Student: A phenylalanine sits on one of this target's strands, with helices and loops completing the site. The target is an SRPBCC domain-containing protein from Alphaproteobacteria: MRTLQKTLEIDAPPREVWRVLTNPELVREWAAAYEDGLSIRTSWREGEAVVWRSPDGSTRASGAVAAFQPERLLKFDYTHALVADGCAFSESFEITAANSNTVLSMTSGPLNEAAFNALMERAEEALREIKSLAEESAQIRRGR

The starting minibinder, our first baseline, is: SVKDVISKQMELIKNVDDPEVKKIYEILKEAKNSKSEEEAVKILREKLSDKQIELLAKTILEEAKKQGRPGSNFPEFLFFLNSLQAS

How does it sit?

Tutor: Its fifth helix lays Leu78 and Phe79 against that residue, target Phe89, while its Asn82 hydrogen-bonds to a target loop. All structures and outcomes here are computed predictions, not assay results.

Student: Is the Glu54→Lys + Arg69→Lys design a poorer binder than the baseline?

Tutor: Yes, it is predicted to be poorer. In the fourth helix, Lys54 still rests against target Glu113, but the shorter Lys69, in a loop, loses arginine's salt bridge to target Asp36. Either substitution could be responsible.

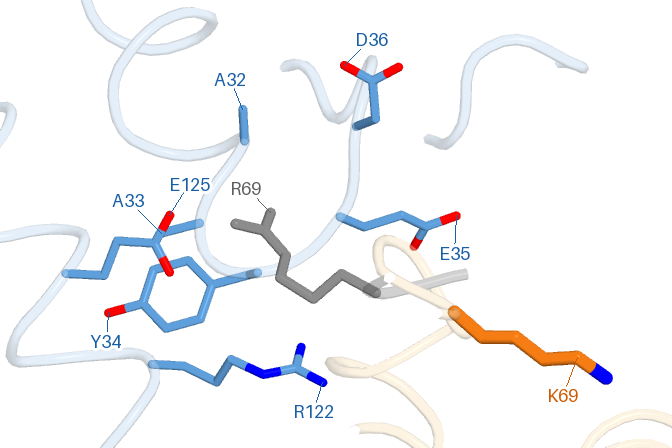
Arg69→Lys near target Asp36, with the old side chain gray, the new one orange and target residues blue. Dashes in these pictures mark polar contacts in a single prediction; the discussion ignores those that don't recur across predictions.

Student: Would you expect Gly71→Leu + Gln85→Arg to destabilise the complex?

Tutor: Yes, probably severely, and no reliable pose emerges. Both are loop positions: Gly71 only grazes target Glu35, while Gln85 hydrogen-bonds to target Asn112. Arginine may fit poorly there, or leucine may restrict the loop.

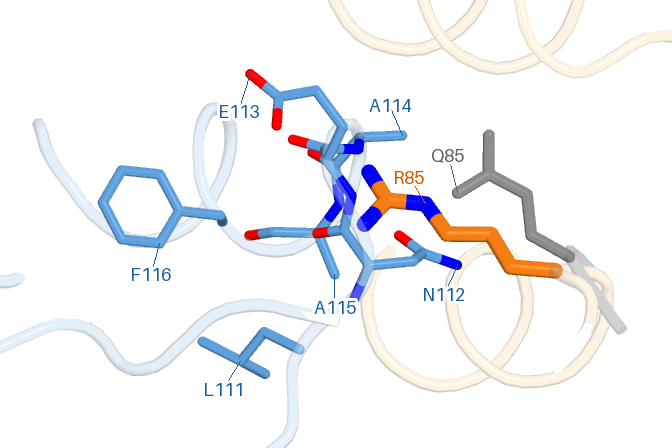
Gln85→Arg overlaid on the baseline pose, near target Asn112.

Student: Is Arg69→Lys + Gly71→His expected to increase affinity?

Tutor: Yes, an increase is expected, and both enter the baseline. The salt bridge to target Asp36 goes again, so it appears dispensable. His71 only brushes target Tyr34 and Arg122, which hardly explains the gain.

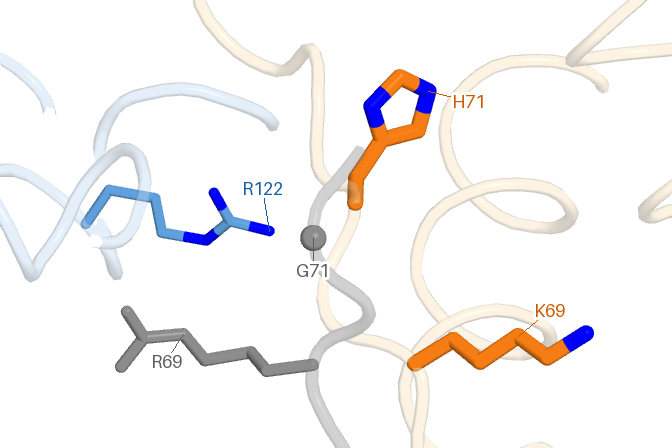
Gly71→His and Arg69→Lys near target Arg122, with the old binder overlaid on the new pose.

Student: Would ordering Pro75→Leu + Phe79→Met give me a better binder?

Tutor: No, a worse one is predicted. In the fifth helix, Leu75 keeps proline's contacts with target Leu38 and Arg60 and adds Trp52 and Ala61. Met79 keeps target Tyr78, His80 and Phe89 but loses Ala61 and Ala88, perhaps for want of a broad ring.

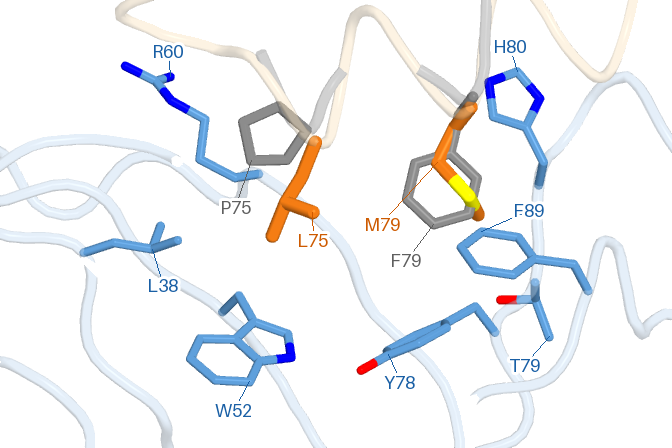
Phe79→Met and Pro75→Leu among target Leu38, Trp52, Tyr78 and Phe89.

Student: Does His71→Asn + Ser83→Asn make a poorer binder?

Tutor: Yes, far poorer by prediction, with no trustworthy placement. His71 makes only glancing contacts, whereas Ser83, on the fifth helix, lies against target Leu82. A larger polar group might crowd that leucine, but the substitutions aren't separated.

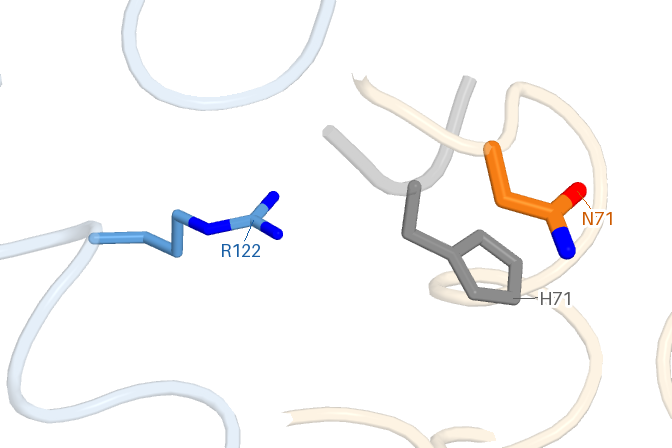
His71→Asn overlaid on the baseline pose, near target Arg122.

Student: Would Leu81→Ser destabilise the complex?

Tutor: Yes, a large destabilisation is likely, and the pose becomes uncertain. Leu81, in the fifth helix, covers target Ala115 and makes a backbone hydrogen bond to target Asn112. Serine has the same backbone, so losing the hydrophobic side chain is the probable cause.

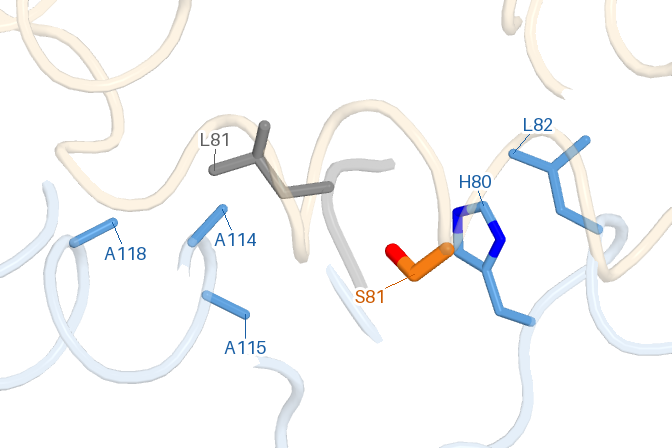
Leu81→Ser overlaid on the baseline pose, near target Ala114 and Ala115.

Student: Should Val41→Met + Asn82→Leu raise affinity?

Tutor: No, a steep decrease is expected, without a dependable pose. Val41, in the third helix, touches target Leu82. The binder's Asn82 hydrogen-bonds to the backbone of target Pro110 and Asn112, which leucine's side chain cannot do. That is a plausible cause, though methionine may also crowd its site.

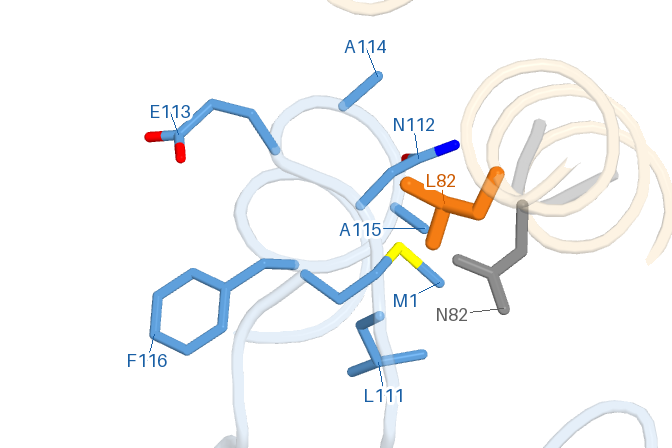
Asn82→Leu overlaid on the baseline pose, near target Leu111 and Asn112.

Student: Would I get a better binder by ordering Val41→Thr + Phe80→Met?

Tutor: No, the prediction is much worse, with no clear docking. Threonine brings a hydroxyl to the nonpolar contact with target Leu82. Phe80, in the fifth helix, scarcely reaches that leucine, though it might support the binder's own fold.

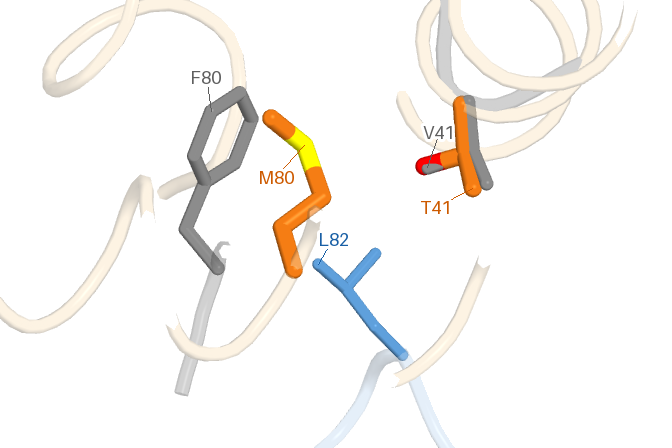
Phe80→Met and Val41→Thr overlaid on the baseline pose, near target Leu82.

Student: Is Pro70→Ser + Ala86→Val a poorer binder?

Tutor: No, it is predicted to bind better and becomes the baseline. Pro70 has no lasting contact, but Ser70 makes a backbone hydrogen bond to target Arg122, and His71 now pairs its backbone with that of target Asp36. Loop position 86 stays off the target. Removing proline may let the first of these loops settle, although valine could contribute.

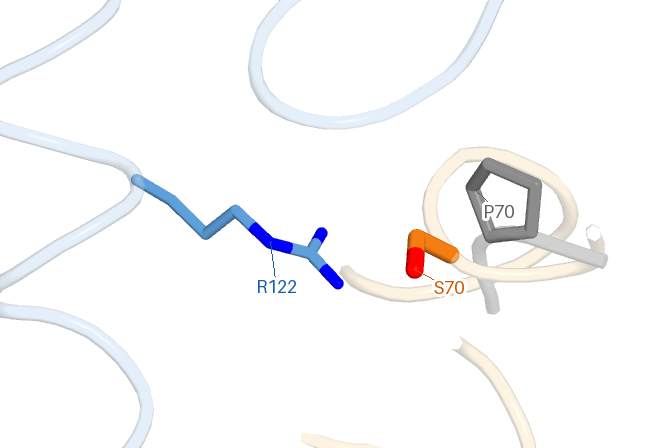
Pro70→Ser beside target Arg122.

Student: Do you expect Asn73→Val + Leu78→Val to destabilise the complex?

Tutor: Yes, it is likely to be greatly destabilised. In the fifth helix, Val73 loses asparagine's faint contacts with target Glu35 and Arg60. Val78 keeps target Phe89 and Leu119 but misses Ala115. Valine is shorter than leucine and generally less comfortable in helices, and both properties could matter.

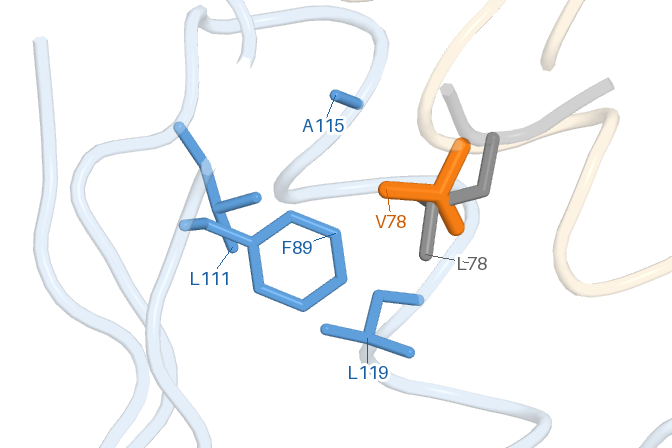
Leu78→Val among target Phe89, Ala115 and Leu119.

Student: Is higher affinity expected from His71→Gly + Phe79→Met?

Tutor: No, a decrease is expected. Gly71 keeps the backbone pairing with target Asp36 but loses histidine's packing and hydrogen bond at target Ala33. Met79 again misses target Ala61 and Ala88, so both sites give something up.

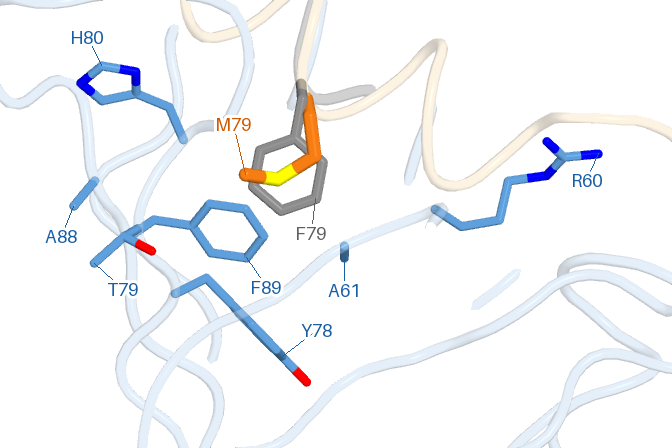
Phe79→Met among target Ala61, Tyr78, Ala88 and Phe89.

Student: Would ordering Ser70→Asn + Ser87→Leu get me a better binder?

Tutor: No, a far worse one is predicted, and its placement is unreliable. Ser70 bonds to target Arg122 through backbone, which asparagine also has, and the terminal Ser87 merely skims target Met1. These contacts leave the drop unexplained.

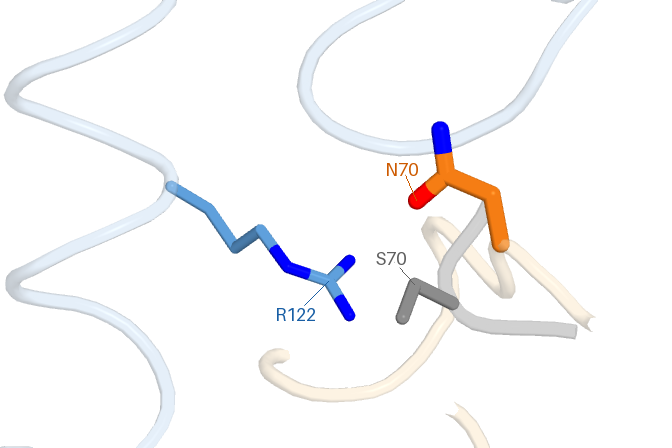
Ser70→Asn overlaid on the baseline pose, near target Arg122.

Student: Is Pro75→Leu alone a poorer binder than the baseline?

Tutor: No, it is predicted to be better, and we carry it forward. Proline touches target Tyr34 and Arg60, while leucine lies against Glu35, Leu38 and Arg60. The backbones of Leu75 and Phe74 both gain hydrogen bonds to target Glu35. Leucine has the backbone NH that proline lacks, which probably helps alongside its longer reach.

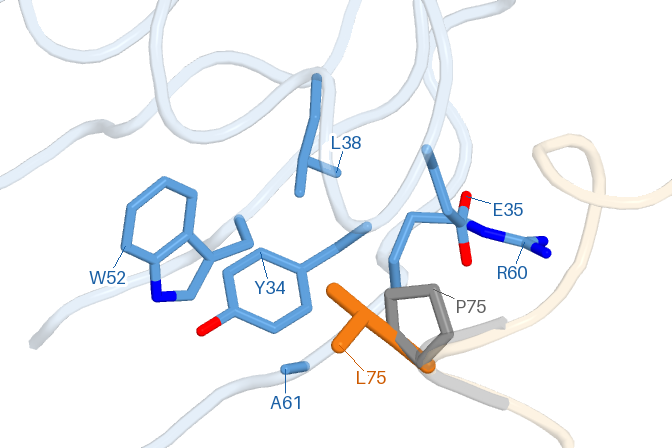
Pro75→Leu among target Glu35, Leu38 and Arg60.

Student: Would Arg45→Lys + Glu76→Thr destabilise the complex?

Tutor: Yes, likely by a lot, with no convincing pose. Arg45, in the third helix, only just meets target Leu82. Glu76, in the fifth, forms a salt bridge with target Arg60 that neutral threonine cannot keep, though this pair doesn't isolate that loss.

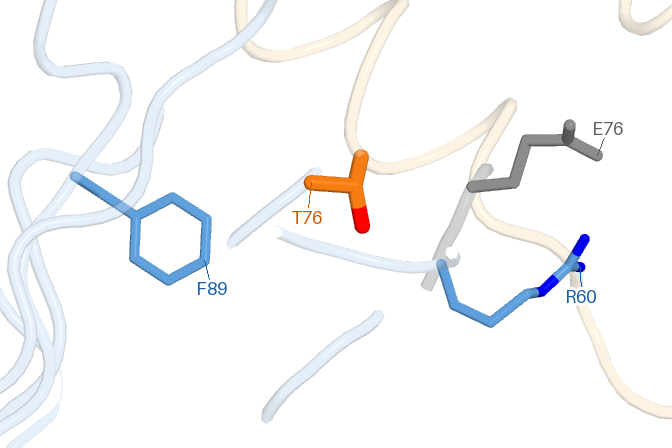
Glu76→Thr overlaid on the baseline pose, near target Arg60.

Student: Is Arg45→Lys + Leu61→Phe expected to improve affinity?

Tutor: No, little change is expected, so the baseline stays. Lys45 rests on target Leu82 and hydrogen-bonds to its backbone, while Phe61, in the fourth helix, covers target Ala118 as leucine does. Gains and losses elsewhere may cancel, including a lost hydrogen bond from Asn73 to target Arg60.

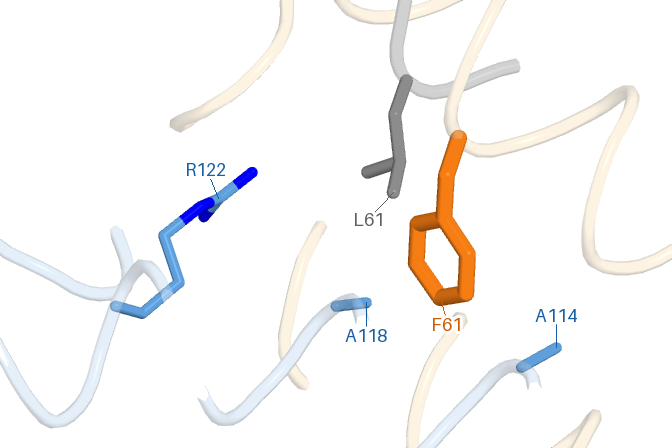
Leu61→Phe beside target Ala118.

Student: Would ordering Phe79→Met alone give me a better binder?

Tutor: No, a much worse one is predicted. Methionine keeps target Tyr78 and Phe89 but loses Ala61, His80 and Ala88, and the backbone bonds from positions 74 and 75 to target Glu35 disappear. The ring seems to seat the whole helix, which may also explain the earlier losses with Met79.

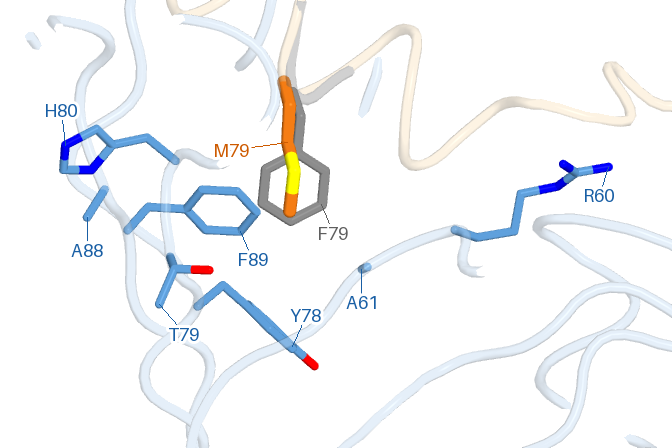
Phe79→Met among target Ala61, Tyr78, His80, Ala88 and Phe89.

Student: Is Leu61→Phe + Glu76→Thr a poorer binder?

Tutor: No, it is predicted to be about equivalent, and the baseline stands. Phe61 again covers target Ala118. Thr76 loses the salt bridge to target Arg60, while Glu54 gains hydrogen bonds to the backbone of target Glu113 and Ala114. Thus Lys45 and Thr76 are each tolerated alongside Phe61, and the contacts don't explain their poor showing together.

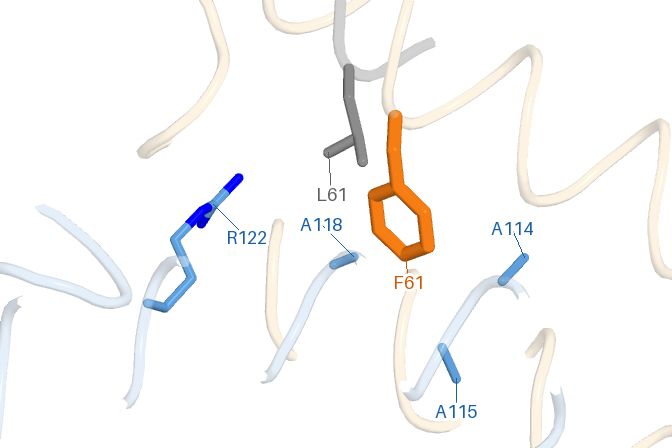
Leu61→Phe near target Ala114, Ala118 and Arg122.

Student: Would you expect Glu76→Thr + Leu78→Met to destabilise the complex?

Tutor: Yes, it is likely destabilised. The salt bridge to target Arg60 goes, and Met78 keeps target Phe89 but loses Ala115 and Leu119. Since Thr76 can be tolerated, I suspect methionine fits less well than branched leucine, though it isn't tested alone.

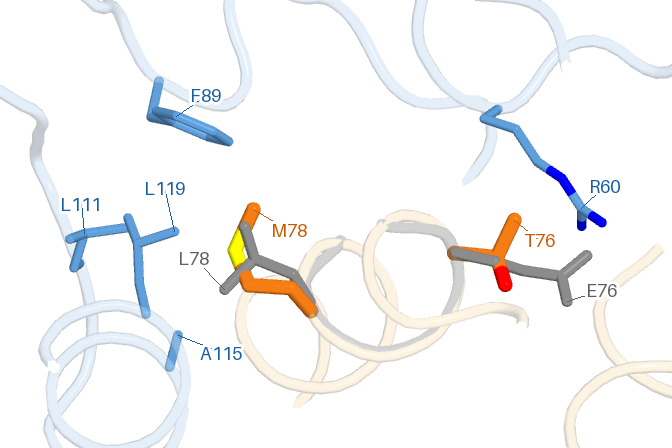
Leu78→Met and Glu76→Thr near target Phe89, Leu119 and Arg60.

Student: Should Arg45→Ile + Leu75→Asp increase affinity?

Tutor: No, a large decrease is expected, with no credible pose. Arg45 has only its slight contact with target Leu82. Aspartate would put a negative charge where Leu75 meets target Leu38 and the acidic Glu35, probably a poor match despite nearby Arg60. Isoleucine may share the blame.

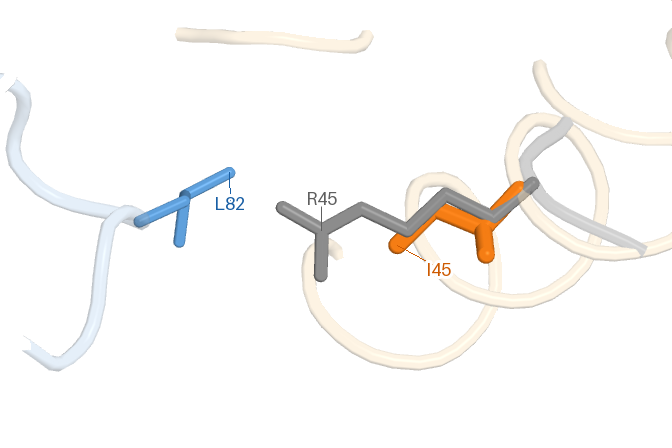
Arg45→Ile overlaid on the baseline pose, near target Leu82.

Student: Which design comes out best overall?

Tutor: The one carrying Arg69→Lys + Pro70→Ser + Gly71→His + Pro75→Leu + Ala86→Val. It is predicted to bind far better than the start, with a confidently modelled interface: SVKDVISKQMELIKNVDDPEVKKIYEILKEAKNSKSEEEAVKILREKLSDKQIELLAKTILEEAKKQGKSHSNFLEFLFFLNSLQVS

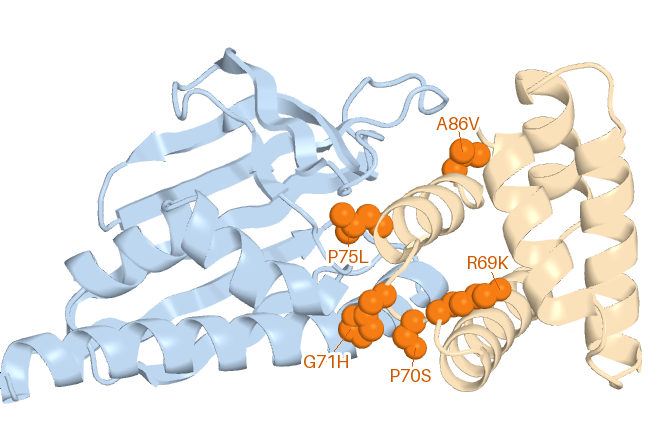
The final complex, with the target pale blue, the binder pale orange and side chains that differ from the start as orange spheres.

Student: So what does this target want from a binder?

Tutor: The predictions favor a fifth helix with closely fitted hydrophobic side chains: an aromatic ring at 79 against target Tyr78 and Phe89, leucine at 81 over target Ala115, and leucine at 75, whose backbone can also bond to target Glu35. Phe74 packs against target Tyr34 and Leu119 but is never varied.

With less certainty, because the evidence comes from paired substitutions, they favor leucine at 78, amide side chains at 82 and 85 for the target loop around Asn112, and Ser70 and His71 in a loop making backbone hydrogen bonds. Position 61 appears to accept leucine or phenylalanine, and the salt bridges from 69 and 76 can be given up in some combinations.

They disfavor methionine at 79 and serine at 81 most clearly, and probably also a shorter or unbranched side chain at 78, a negative charge at 75, and losing the hydrogen-bonding side chain at 82.